How a nanobody's side chains meet a greasy, lysine-edged patch on an ASCH domain-containing protein

The site poses a mixed chemical problem. Much of the surface is nonpolar, built from prolines, leucines and valines, so a binder has to bury greasy side chains there. Yet lysines stand on the helix that borders this patch, and polar backbone groups in the nearby loops need hydrogen-bonding partners. A binder must therefore cover the greasy part without stranding anything polar or crowding the helix.

The target is the ASCH domain-containing protein from Enterobacterales, and the binder is a nanobody. The structures and effects described here are plausible model predictions that no experiment has checked. Residues are numbered sequentially along each chain shown.

Target: MKEILISIKPKYISQILKGNKTIELRKKVGRFFMPNAEIYLYSSSPVKALVAKARIKDVEKVTLKDLNERKADILKAACISEDDFDVYYNGCDSSYLIYLEGVVLFERPLSLAELRHYGFTPPQSFCYLDNELHSFLVAEGLI
Starting nanobody: QVQLQESGGGLVQPGGSLRLSCAASGTLADSVLLGWYRQAPGKERELVASIFLNGSTNYAESVEGRFTISRDNVKNTLYLQMNSLKPEDTAMYYCRDFASDSWGQGTQVTVSS

In the starting model, the binder's V32 (CDR1) lay against the target's S14, L17 and K18, while its F52 (CDR2) covered the target's L17, V51 and L105. The binder's F98 (CDR3) sat on the target's P10 and V47, and its framework L47 on the target's P46 and V47. Hydrogen bonds came from the side chains of binder N54 and N58 to the backbones of target F106 and V47, and from the backbone of binder A99 to target Q15.

The V32N/F98L mutant was computed to be strongly unfavorable, so the working design stayed as it was. V32 and F98 had both covered nonpolar surface, and the model could not place either new side chain with any certainty. Asparagine is polar and leucine is smaller than phenylalanine, so weaker greasy contact is a likely reason, but the pair cannot be separated.

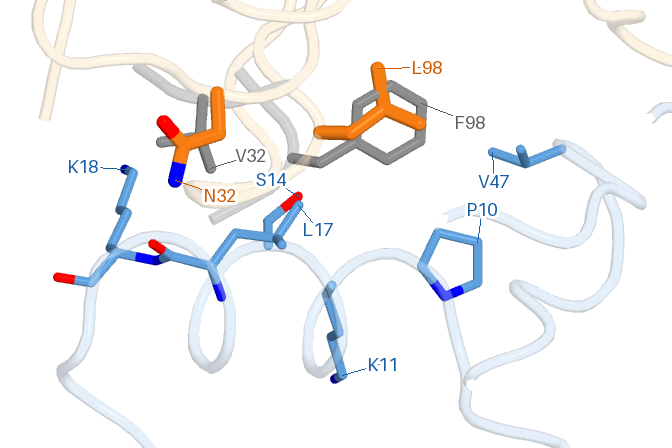
Close-up of V32N/F98L, with the old side chains in gray, the new ones in orange and the target's P10, K11, S14, L17, K18 and V47 in blue. Only one of the repeated predictions is pictured each time, with dashes for its possible hydrogen bonds; only those that persist from model to model count as bonds in the text.

Next came S56G/A99G, a CDR2 and a CDR3 replacement together. This mutant was predicted to be highly beneficial and became the working design. S56 had rested on the target's R108; G56 made only faint contact with the target's E107 and P109. At 99, the methyl group's contact with the target's S14 went away, while the binder's backbone hydrogen bond to target Q15 remained. Less bulk against the helix may have helped, though the pair does not show which glycine mattered.

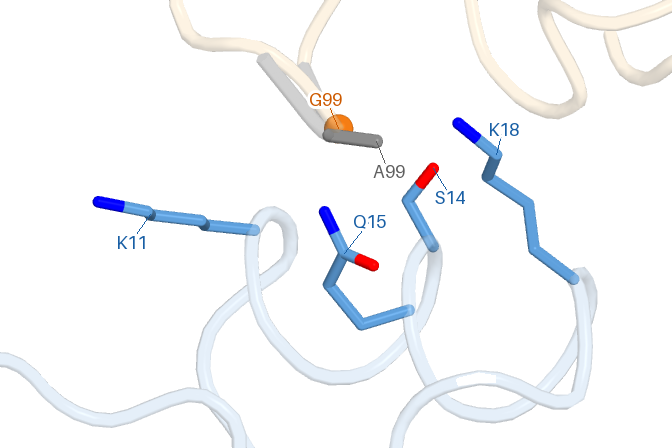
Close-up of A99G, with the target's K11, S14, Q15 and K18.

D101E lengthened an acidic CDR3 side chain by one carbon, and it was predicted to be neutral, so D101 was kept. D101 had no steady partner on the target, whereas E101 reached the target's K11 and formed a salt bridge. That is a sensible pairing of opposite charges, yet it brought no computed gain here, and the contacts do not say why.

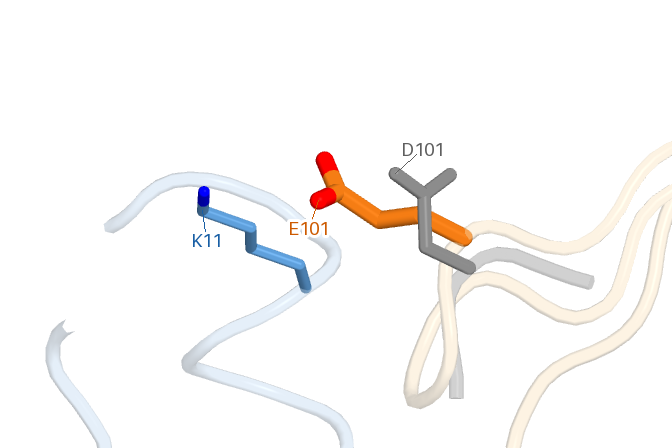
Close-up of D101E, with the target's K11.

The L33S/S50M mutant was computed to be strongly unfavorable and was dropped. L33 (CDR1) had lightly touched the target's P10, S14 and V47, and S50 (CDR2) had lightly touched V47. Neither replacement could be placed reliably. Serine offers less nonpolar surface than leucine and methionine is bulkier than serine, so either change could have hurt.

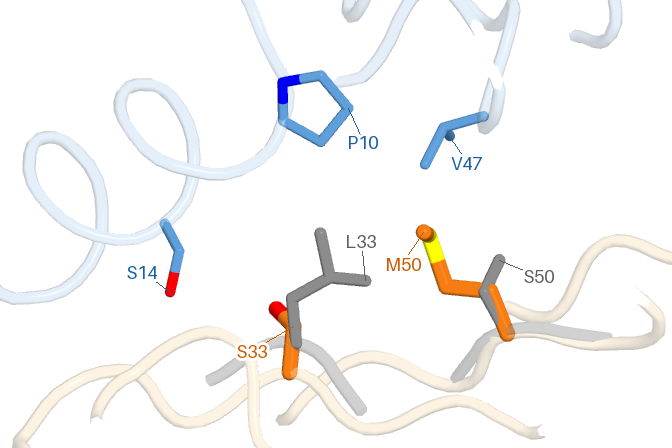
Close-up of L33S/S50M laid onto the earlier design's pose, with the target's P10, S14 and V47.

V32W put a large aromatic ring in place of a small side chain in CDR1. It was predicted to be deleterious, and V32 stayed. V32 had rested on the target's L17 and K18. W32 gained contacts with the target's I13, V51 and L105 and a hydrogen bond to S14, but the whole pose shifted: the binder's F52 lost L17 and L105, and its L47 lost V47. The likely reason is size, with the tryptophan taking surface that F52 had been covering.

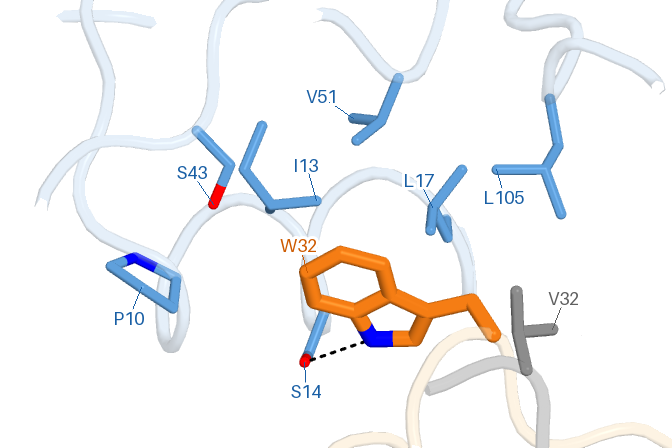
Close-up of V32W with the old binder laid onto the new pose, showing the target's P10, I13, S14, L17, S43, V51 and L105.

F98H, in CDR3, was computed to be unfavorable, leaving F98 in the working design. The phenylalanine had touched the target's P10 and V47; the histidine kept only P10. Histidine is also more polar and can carry positive charge, which would suit a lysine-bearing helix poorly, though that is only an inference.

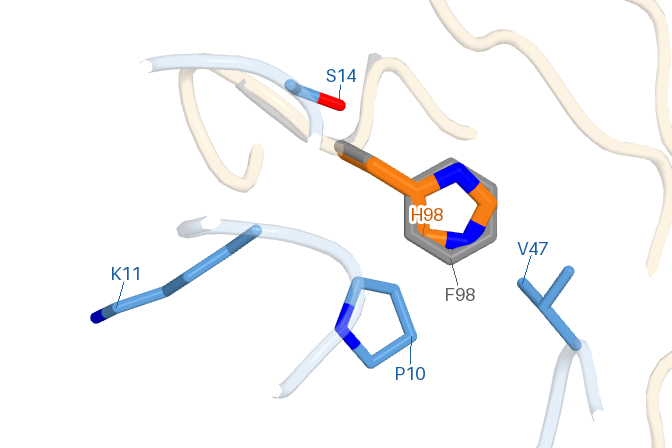
Close-up of F98H, with the target's P10, K11, S14 and V47.

The N58V/F98E mutant was predicted to be beneficial, and both replacements were carried forward. N58 (CDR2) gave up its hydrogen bond to the backbone of target V47, and V58 instead lay against the target's P109, a nonpolar match. E98 kept the contact with the target's P10 but lost V47. Its negative charge may suit the neighborhood of the target's lysines, although the model showed no salt bridge from it. Credit belongs to the pair.

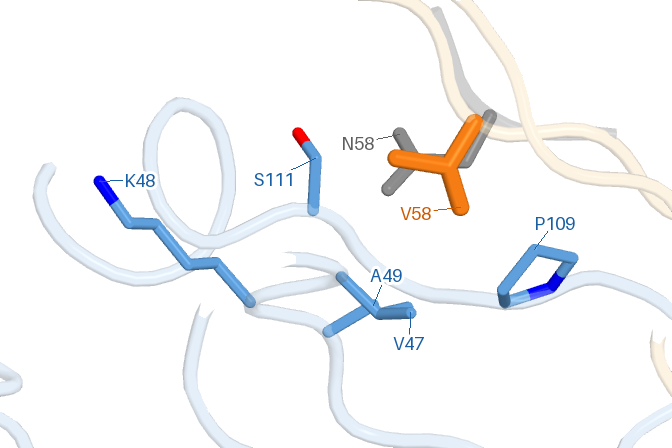
Close-up of N58V, with the target's V47, K48, A49, P109 and S111.

L33N tested a polar side chain at the CDR1 position that faces the target's P10, S14 and V47. It was computed to be unfavorable, and L33 remained. N33 kept slight contact with S14 and V47 but lost P10, while the binder's E61 picked up a contact with the target's A113. Placing a polar group where a greasy one had been is the probable cost.

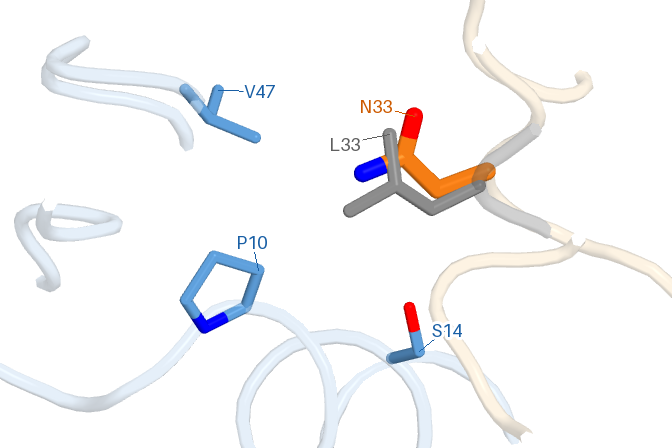
Close-up of L33N, with the target's P10, S14 and V47.

V32L, a modest enlargement in CDR1, was predicted to be highly deleterious, so V32 stayed. The valine had touched the target's S14 and K18; the leucine touched L17 and K18. The binder's D101 even gained a salt bridge with the target's K11, which did not rescue the mutant. Leucine's extra bulk may fit badly against the helix, but the contacts alone do not account for so large a loss.

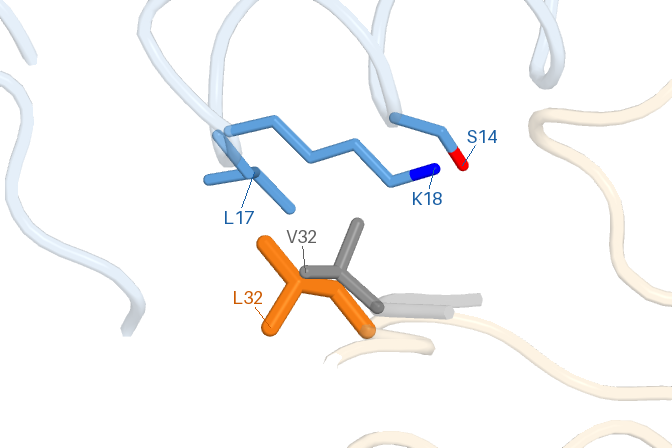
Close-up of V32L, with the target's S14, L17 and K18.

D101E was then tried again, now in a background carrying V58 and E98. This time it was computed to be favorable, and E101 joined the working design. The contacts were the same as before: D101 had no steady partner, and E101 met the target's K11 with a salt bridge. Matching opposite charges is a fair reason for the gain, but the contacts do not show why the benefit depended on the background.

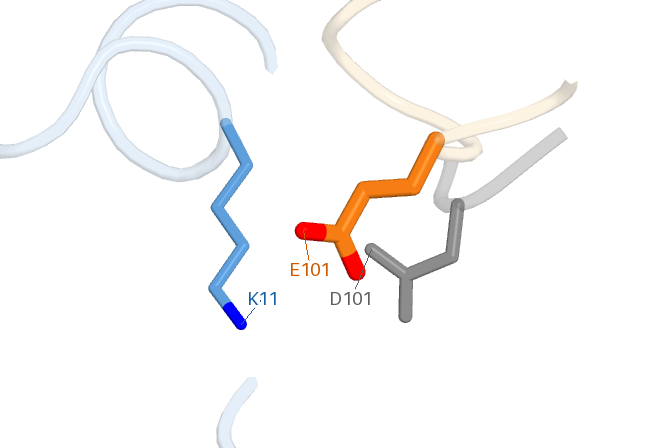
Close-up of D101E in the later background, with the target's K11.

The N54L/G99Y mutant was predicted to be highly deleterious and was set aside. L54 (CDR2) still touched the target's L105 but lost the side-chain hydrogen bond to the backbone of F106. Y99 (CDR3) lay against the target's Q15 and K18, and the backbone hydrogen bond to Q15 disappeared. Contacts from the binder's E98 to P10 and E101 to K11 were also lost. Tyrosine's bulk and leucine's lack of polarity both look unhelpful, but their shares are unknown.

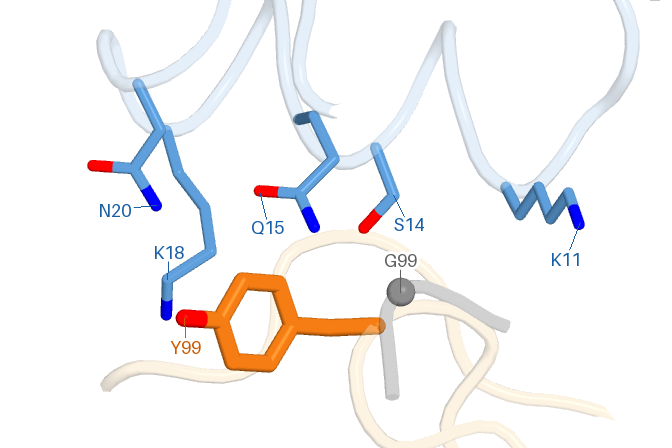
Close-up of G99Y, with the target's K11, S14, Q15, K18 and N20.

With N54H, the CDR2 side chain stayed polar but became larger. The mutant was computed to be unfavorable, and N54 was retained. H54 reproduced both earlier interactions, the contact with the target's L105 and the hydrogen bond to the backbone of F106, so the contacts do not explain the loss. The ring's extra size is one possibility.

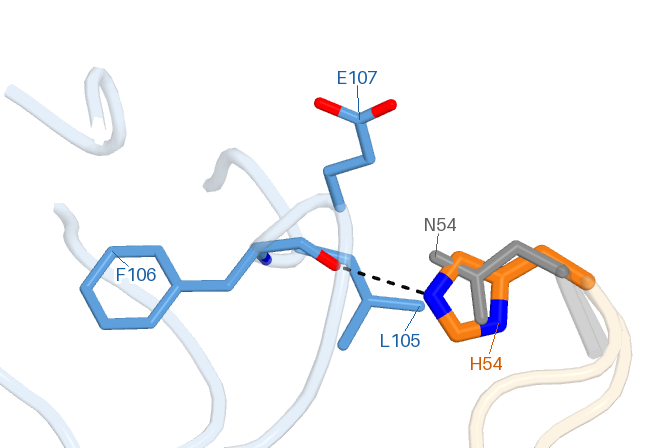
Close-up of N54H, with the target's L105, F106 and E107.

F52Y added a single hydroxyl group to the CDR2 ring, and it was predicted to be highly deleterious; F52 stayed. The phenylalanine had covered the target's L17, V51, L105 and P109. Y52 kept all but L17, and the binder's L33 lost its contact with P10. A polar hydroxyl in such greasy surroundings is the likely problem.

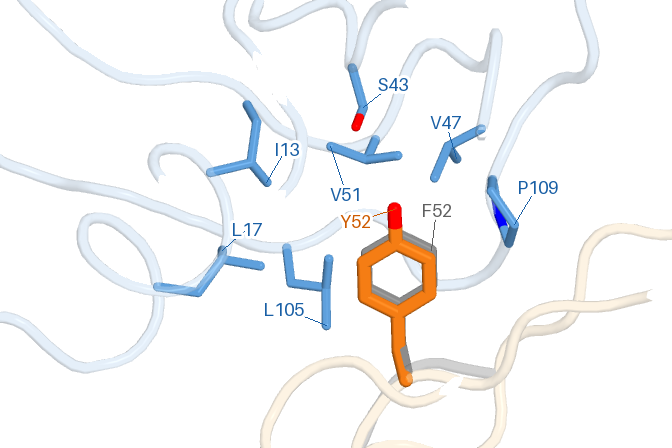
Close-up of F52Y, with the target's I13, L17, S43, V47, V51, L105 and P109.

The L33Y mutant was computed to be strongly unfavorable, despite making more contacts than the working design. L33 had touched only the target's P10. Y33 touched P10, I13, S14, S43 and V47 and added a hydrogen bond to S43, while the binder's E61 reached A113. More contact is evidently not the same as better fit, and the tyrosine's size may have crowded the site. L33 was kept.

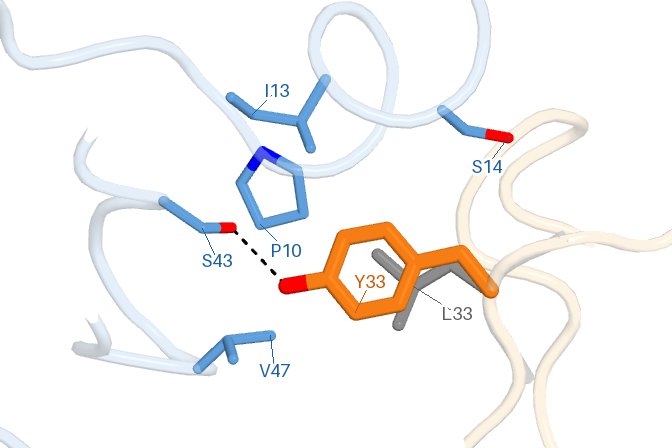
Close-up of L33Y, with the target's P10, I13, S14, S43 and V47.

V32P placed a compact, nonpolar proline in CDR1. It was predicted to be beneficial and entered the working design. P32 touched the same target residues as V32 had, namely S14, L17 and K18, so the contact pattern does not explain the gain. It does fit the idea that this spot accepts small, greasy side chains.

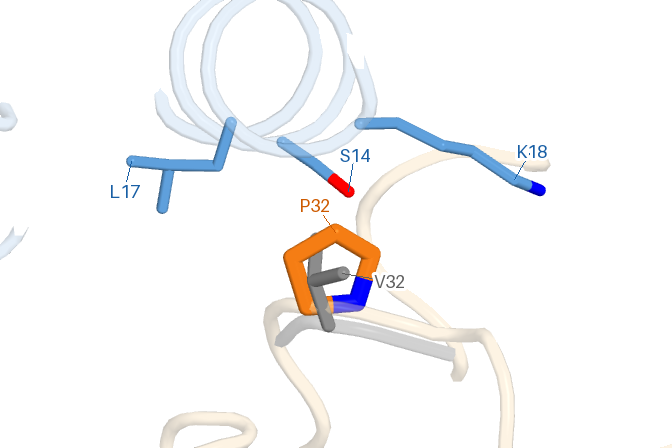
Close-up of V32P, with the target's S14, L17 and K18.

G99A restored a single methyl group in CDR3. It was computed to be unfavorable, and G99 stayed. The binder's backbone hydrogen bond to target Q15 was present with either residue, so the likeliest cause is the small added bulk near the helix.

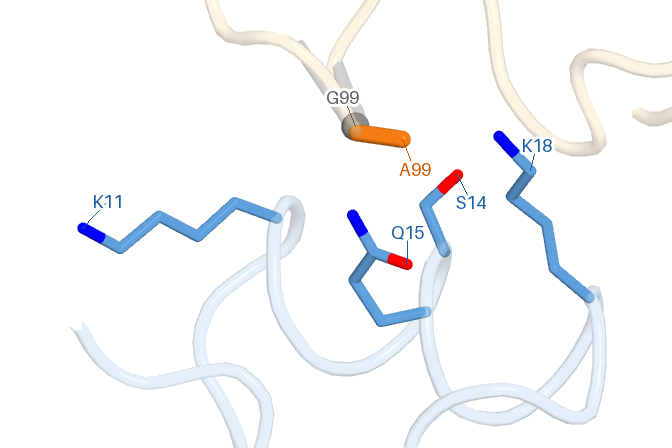
Close-up of G99A, with the target's K11, S14, Q15 and K18.

The overall best was therefore the V32P mutant, which carried S56G, A99G, N58V, F98E, D101E and V32P relative to the start. It was predicted to be far better than the starting nanobody.

Final nanobody: QVQLQESGGGLVQPGGSLRLSCAASGTLADSPLLGWYRQAPGKERELVASIFLNGGTVYAESVEGRFTISRDNVKNTLYLQMNSLKPEDTAMYYCRDEGSESWGQGTQVTVSS

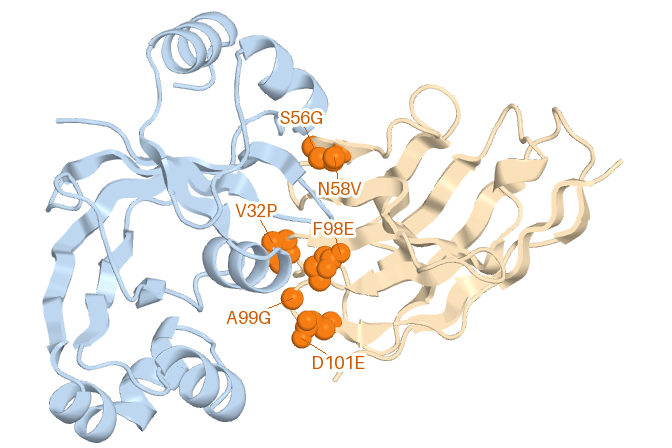
The whole final complex, with the target in pale blue, the binder in pale orange and the side chains that differ from the start as orange spheres.

The predictions favor a binder that covers this target's greasy patch with side chains of the right size. At binder position 52 they favor phenylalanine, over the target's L17, V51, L105 and P109, without tyrosine's hydroxyl. At 33 they favor leucine near P10; asparagine and tyrosine both scored worse, and serine failed alongside another change. At 32 they favor a compact, nonpolar residue, proline above valine, and disfavor leucine and tryptophan. Asparagine 54 is best left alone: its side chain bonds to the backbone of F106, and histidine did worse even with that bond intact.

Position 99 is predicted to want glycine, whose backbone reaches Q15 with no side chain in the way. At 101, glutamate can pair with K11, though its benefit appeared only in the later background. Valine at 58, near P109, and glutamate at 98, near P10, were favored together, so their separate worth is open, as is that of glycine at 56. The main things to avoid are extra bulk against the helix, polar groups placed over greasy surface, and the assumption that more contacts mean a better design.